The target is a cytochrome c from Pseudomonadota, possibly a single domain of it: MDIAEGKALYAENCASCHGAELEGQPDWRSPGPDGRLPAPPHDETGHTWHHPDSVLFDYTKLGGEALMAQRGMEFGSGMPGFGDSLTDQQIRNILGYIRSTWPEDVKQAQAERTKADNGAN

The starting design is an 89-residue minibinder: QSEYKYLEIKISKDGTTYEVTRVIGFSEDDIKEIVEKAKEAFKDADPNKPAIATLELPDGSKVVATLSRPYKPDGKRTIEVWNENVVHI

Folding the sequences together gives this model.
């Protein structure tokens, strides 16, 4: 895990939508005029920590619309997939950076979601 | 096309008042059921830590509910709820 690289990659690839301070877009909980949801925060006030690591990785790699389609849903997402421009390790480093900014109790809650997702193995 | 659903509930400092502050897509009957199920799911939650639960509605559908940390200045907490299969990050 390379957090410094993750921070740089976040700035280059994510911050224009999710905010340089991970604050998200204004009024991010409501659909915009095109029916798409704005980019939410990646800090503890957003929804990122609600999901296991596998979902965060797949969403970032595939993009929101493709991930939702795999889950059997048609949902218009403005989040593009990064799998064609970033390696798997680069995506993991971005997510590692995002997690590194969270309070410890938020990190633990998300870690429990990841553990539950893996537990059938 | 699947409908995005979202519910925001503010909880008073003393834990006695639940105020619905944002609704997208949930019916009034859904909201009543979600509030009651969320109260049960979080009744033993740590007063200082966030929590997550999956709630099953009477029709068998599932929603995810989160409980925020207490906001330090006023001690209020927020419950957010959305339909289970939606990922918005």
């Amino acid at each position: 895990m390379d957090i410094a690289e993750g921070k740089a990659l976040y700035a280059e690839n994510c911050a224009s939508c999710h905010g340089a301070e991970l604050e998200g877009q204004p009024d991010w909980r409501s659909p915009g005029p095109d029916g798409r949801l704005p980019a939410p925060p990646h800090d503890e006030t957003g929804h990122t920590w609600h999901h296991p690591d596998s979902v965060l990785f797949d969403y970032t790699k595939l993009g929101g619309e493709a991930l939702m389609a795999q889950r059997g849903m048609e949902f218009g997402s403005g989040m593009p997939g990064f799998g064609d421009s970033l390696t798997d390790q680069q995506i993991r480093n971005i997510l590692g950076y995002i997690r590194s900014t969270w309070p410890e109790d938020v990190k633990q809650a998300q870690a429990e979601r990841t553990k539950a997702d893996n537990g059938a193995n | 096309q699947s409908e995005y659903k979202y519910l925001e509930i503010k909880i008073s400092k003393d834990g006695t008042t639940y105020e619905v502050t944002r609704v997208i897509g949930f019916s009034e009957d859904d909201i009543k059921e979600i509030v009651e199920k969320a109260k049960e799911a979080f009744k033993d939650a740590d007063p200082n830590k966030p929590a997550i639960a999956t709630l099953e509605l009477p029709d068998g559908s599932k929603v995810v509910a989160t409980l925020s940390r207490p906001y330090k200045p006023d001690g209020k907490r927020t419950i957010e709820v959305w339909n289970e299969n939606v990922v918005h990050i």

The binder rests its strands against the target's R29, H47, W49 and H50. Its tail, ending in V87, H88 and I89, lies among mostly hydrophobic and aromatic target residues, including L37, V55, L56 and Y59. Its other end touches the target's M73, and its R69 forms a salt bridge with the target's D105. Every structure here, and every gain, loss or tie, is an estimate from computation, not a measurement.

What does H88->K, in the binder's tail, do to the interaction with the target?

Result: It is predicted to loosen it. Histidine lies against the target's W28, L37 and P40 and hydrogen-bonds to the backbone of P38. Lysine cannot be placed with confidence, which suggests that a flat ring suits this site better than a flexible chain. The starting design remains the current lead.

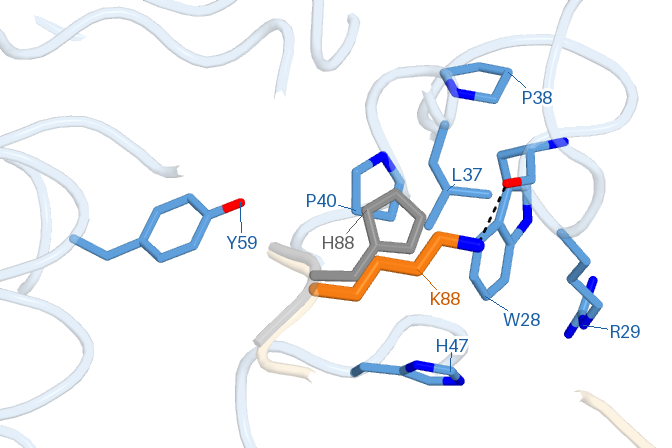
H88->K, with the old side chain gray, the new one orange and target residues, including W28, L37, P38 and P40, blue. Here and below, any dashes link polar atoms that lie close in one sampled model; the text counts only contacts that most of the models share.

Would trading the current lead for the W82->Y mutant improve binding?

Result: Yes, a large predicted improvement, and the swap is kept. On the binder's fifth strand, tryptophan simply leans on the target's H50, whereas tyrosine hydrogen-bonds to it. A smaller ring with a hydroxyl probably suits this polar neighbor. The binder's first residues also gain contacts with the target's G72 and M73.

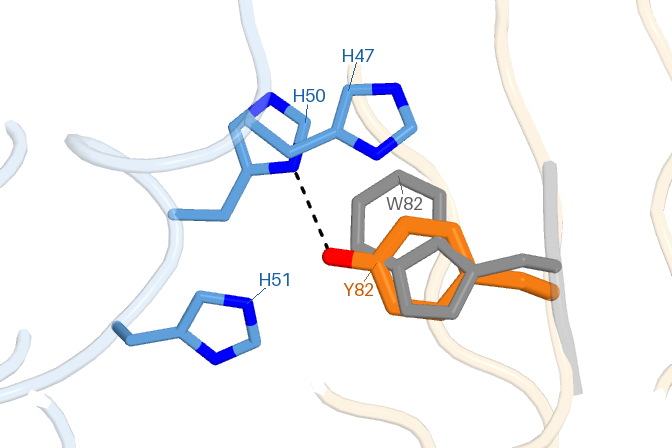
W82->Y beside the target's H47, H50 and H51.

Does N85->M weaken or strengthen the association?

Result: It weakens it in the model. Both side chains touch the target's R71 and M73 from this binder loop, but methionine cannot make asparagine's side-chain hydrogen bond to the R71 backbone. That loss may be the cost, along with contacts shed by the binder's Q1.

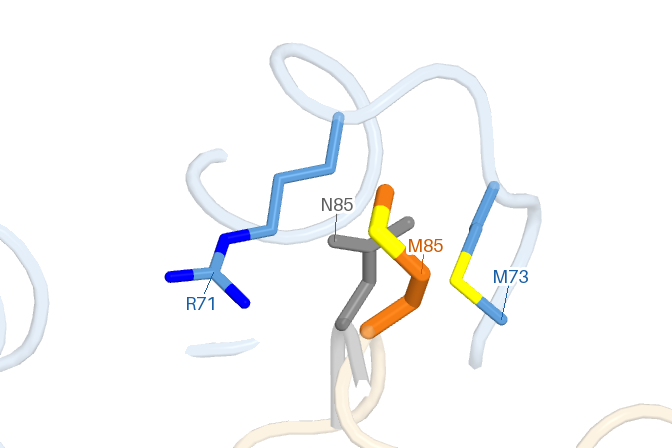
N85->M beside the target's R71 and M73.

Do Y6->F and V87->R together weaken binding?

Result: Yes, sharply, by prediction. Phenylalanine on the first strand lacks the hydroxyl that bonds to the target's R29. In the tail, arginine brings a charge into valine's largely hydrophobic niche by the target's V55, Y59 and M68, close to the similarly charged R71. Either swap could be responsible.

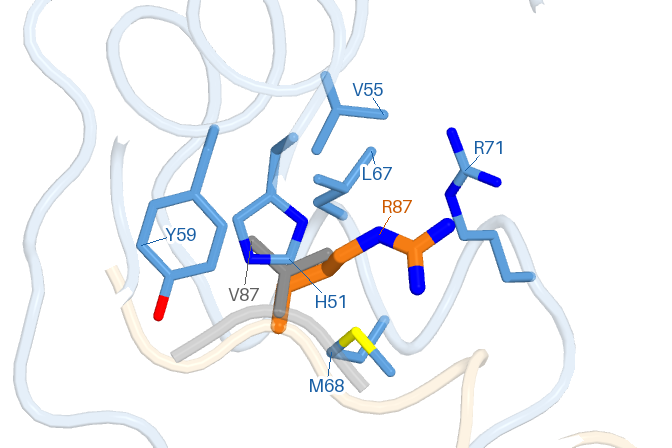
V87->R among the target's V55, Y59, M68 and R71.

How does the E80->D mutant stack up against the current lead?

Result: Behind it in computed binding. Glutamate on the fifth strand forms a salt bridge with the target's R29 and a hydrogen bond with H47. Aspartate keeps the bridge but loses that bond, probably because it is one carbon shorter.

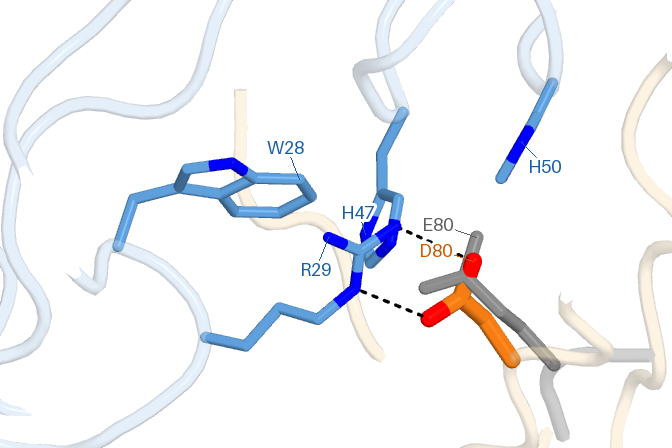
E80->D near the target's R29 and H47.

What does S2->E do to the interaction?

Result: It is predicted to tighten it, and this mutant becomes the current lead. Both residues, near the start of the binder's chain, touch the target's M73 and make backbone hydrogen bonds with G72 and E74. The contacts do not explain the gain.

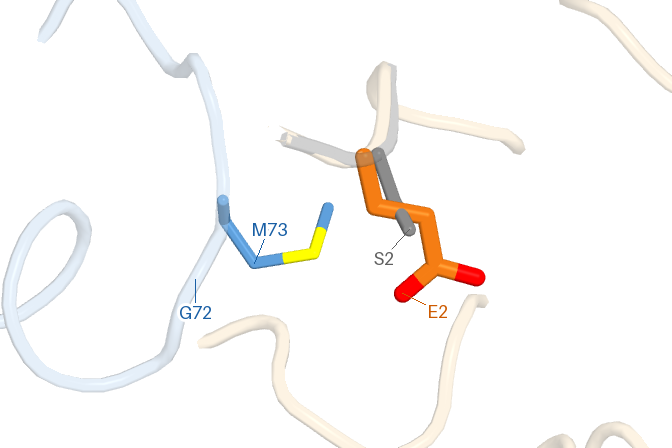
S2->E beside the target's G72 and M73.

Would adopting H88->R improve binding?

Result: No, it is a predicted setback. Arginine keeps the bond to the target's P38 backbone, adds one to the W28 backbone and reaches F75, but leaves P40. As with lysine, a long, charged chain seems a poor substitute for the compact ring.

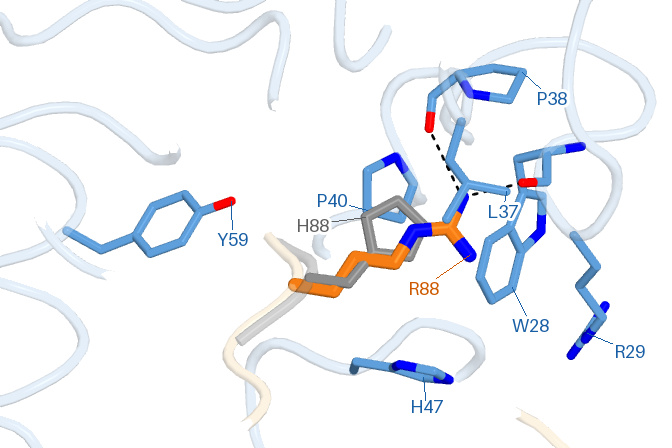
H88->R among the target's W28, L37, P38 and P40.

Does V86->F weaken or strengthen the association?

Result: It weakens the modelled association. Valine in the binder's tail touches the target's M68 and M73, and phenylalanine extends to F75 as well. The added hydrophobic contact looks reasonable and leaves the loss unexplained.

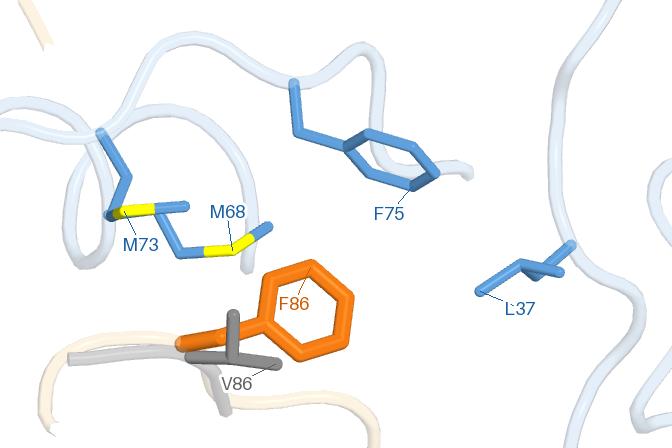
V86->F near the target's M68, M73 and F75.

Does E80->D weaken binding now that the binder carries E2?

Result: Yes, the prediction is again weaker. Aspartate holds the target's R29 and this time still touches H47, but the hydrogen bond to H47 is missing once more. Touching alone is apparently not enough.

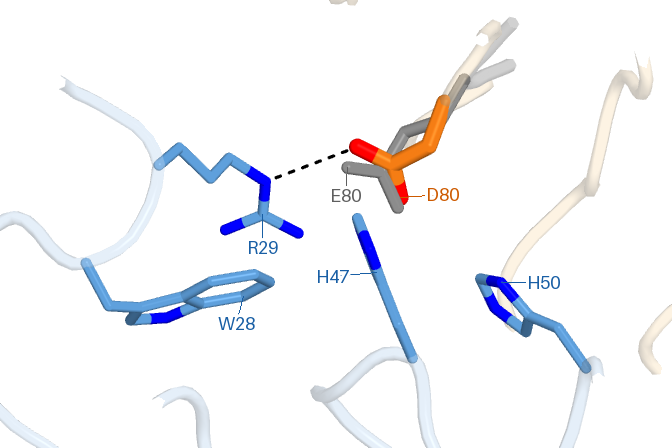
E80->D with the target's R29, H47 and H50.

How does a mutant with T54->V and V86->F stack up against the current lead?

Result: Behind it, by prediction. Position 54, on the third strand, only grazes the target's R113 as either threonine or valine. Phenylalanine again adds contact with the target's F75. Since V86->F loses alone on this same lead, T54->V evidently fails to rescue it.

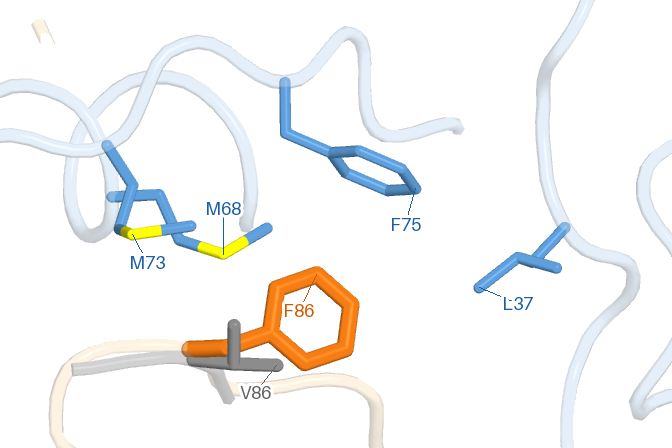
V86->F with the target's L37, M68, M73 and F75.

What do E80->D and H88->R together do to the interaction?

Result: They loosen it greatly in the model. Aspartate gives up the hydrogen bond to the target's H47, arginine leaves P40, and the binder's I89 also loses touch with H47. Each swap is unfavorable alone, and their costs appear to accumulate.

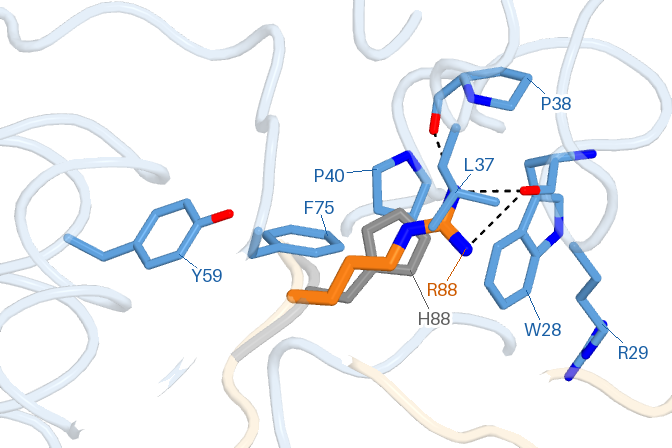
H88->R near the target's W28, L37, P40 and F75.

Would a mutant with R22->N and R69->M improve on the current lead?

Result: Yes, a predicted improvement, and both swaps are kept. In the current lead, R22 on the second strand lies against the target's R29, positive beside positive, while neutral asparagine scarcely touches it. At loop position 69, methionine gives up the salt bridge to the target's D105 but stays against P103 and V106, and the binder's K49 now touches D105. Relieved repulsion and hydrophobic packing are both plausible, but neither swap is tested alone.

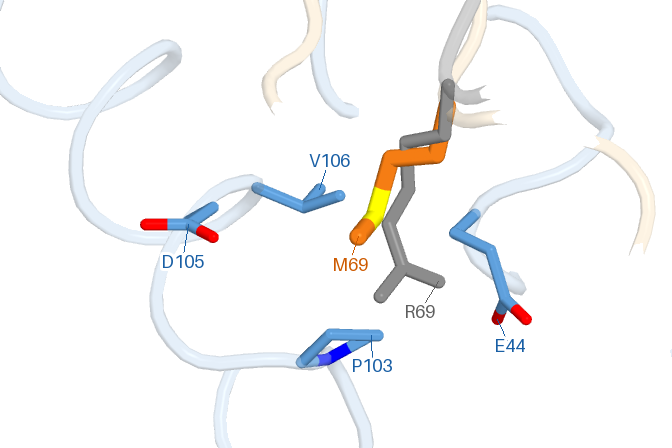
R69->M near the target's P103, D105 and V106.

With N22 and M69 in place, does V86->F weaken or strengthen the association?

Result: It strengthens the predicted association and is carried forward. Valine now touches only the target's M73, and phenylalanine adds F75. The binder's H88 also gains a backbone hydrogen bond to the target's H47. The ring reaches F75 in the earlier, losing mutants too, so its value seems to depend on the rest of the binder.

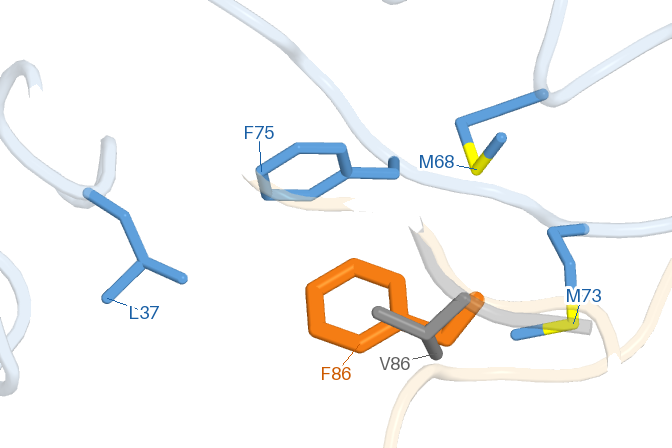
V86->F beside the target's M73 and F75.

Does F86->M weaken binding?

Result: No, computed binding looks unaffected, and phenylalanine stays. Methionine covers the target's M73 and F75 and also reaches M68, suggesting that this spot does not require an aromatic ring.

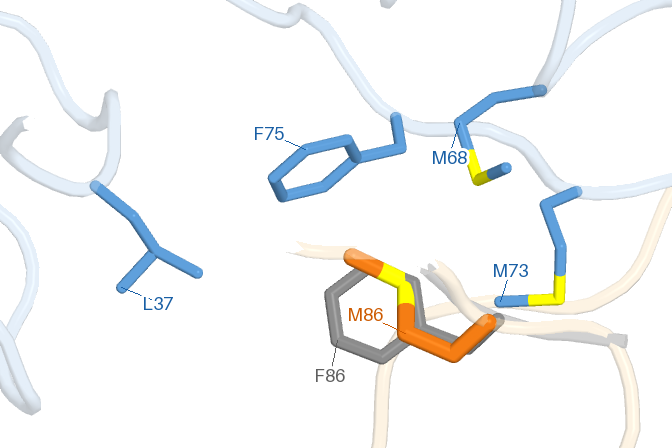
F86->M among the target's M68, M73 and F75.

How does the T66->H mutant stack up against the current lead?

Result: Far behind it in predicted binding. Both residues rest on the target's H50 from the fourth strand, and the binder's V87 loses its backbone hydrogen bond to the target's Y59. The bulkier histidine may crowd H50, though the contacts do not account for so large a drop.

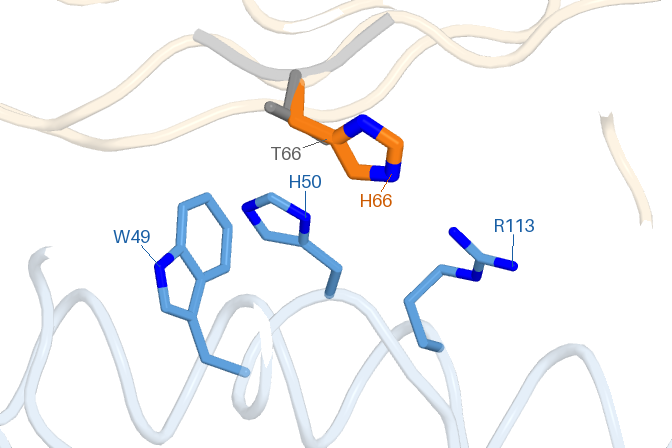
T66->H near the target's W49, H50 and R113.

What do E2->S and N22->K together do to the interaction?

Result: They are predicted to loosen it greatly. With serine, the backbone bond to the target's E74 disappears, as do several contacts of the binder's Q1. Lysine trades asparagine's bond to the target's R29 backbone for one to S30 and returns a positive charge beside R29. Both may contribute, and their shares are unknown.

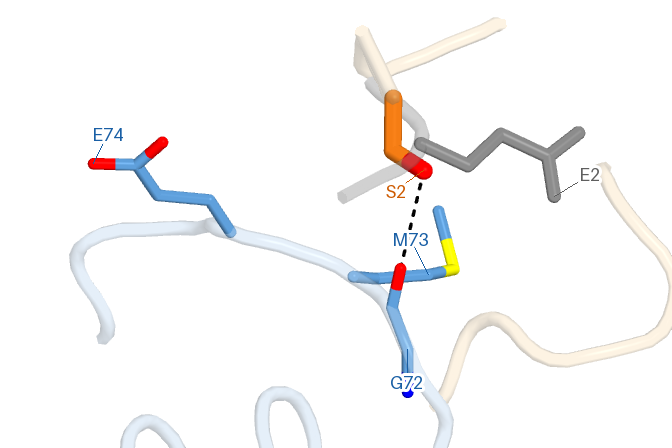
E2->S beside the target's G72, M73 and E74.

Would adopting F86->A improve binding?

Result: No, it is a lateral change in the model, so phenylalanine stays. Alanine hardly reaches the target's M73 and loses F75, while the binder's V87 picks up the target's L67 and R71. Packing at position 86 therefore seems dispensable, and the contacts do not explain why valine fares worse.

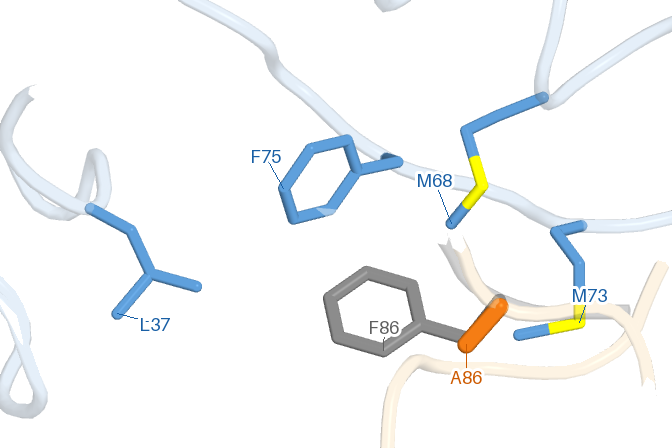
F86->A near the target's M68, M73 and F75.

The best design carries S2->E, R22->N, R69->M, W82->Y and V86->F, and is predicted to bind far better than the start, with a confidently modelled interface: QEEYKYLEIKISKDGTTYEVTNVIGFSEDDIKEIVEKAKEAFKDADPNKPAIATLELPDGSKVVATLSMPYKPDGKRTIEVYNENFVHI

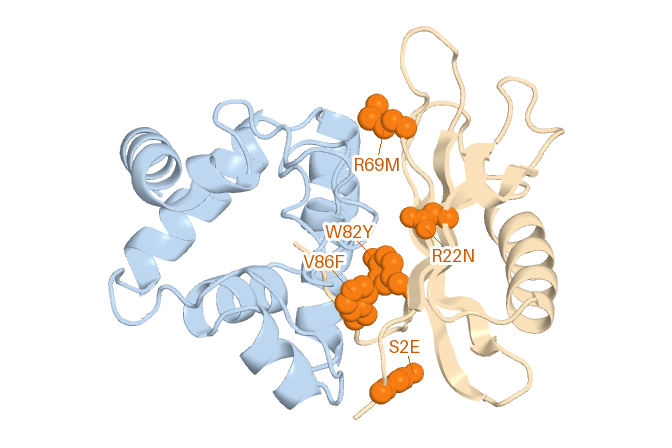
The final complex, with the target pale blue, the binder pale orange and the side chains that differ from the start as orange spheres.

On the binder's strands, the predictions favor polar side chains matched to the target's R29, H47 and H50. Tyrosine at 82 hydrogen-bonds to H50 and gives the largest single gain. Glutamate at 80 spans R29 and H47, which aspartate does less well, and small threonine at 66 is much preferred to histidine. Tyrosine at 6 and a neutral residue at 22 look suitable beside R29, as does methionine at 69 against the target's P103 and V106, though that evidence comes from paired swaps.

In the tail, the predictions favor asparagine at 85, histidine at 88 and probably an uncharged, hydrophobic residue at 87, next to the untested I89. Position 86 accepts phenylalanine, methionine or alanine in the final setting, and at the other end glutamate outdoes serine at 2. The predictions argue against lysine or arginine at 88, extra bulk at 66 and, less certainly, positive charges beside the target's R29 or R71.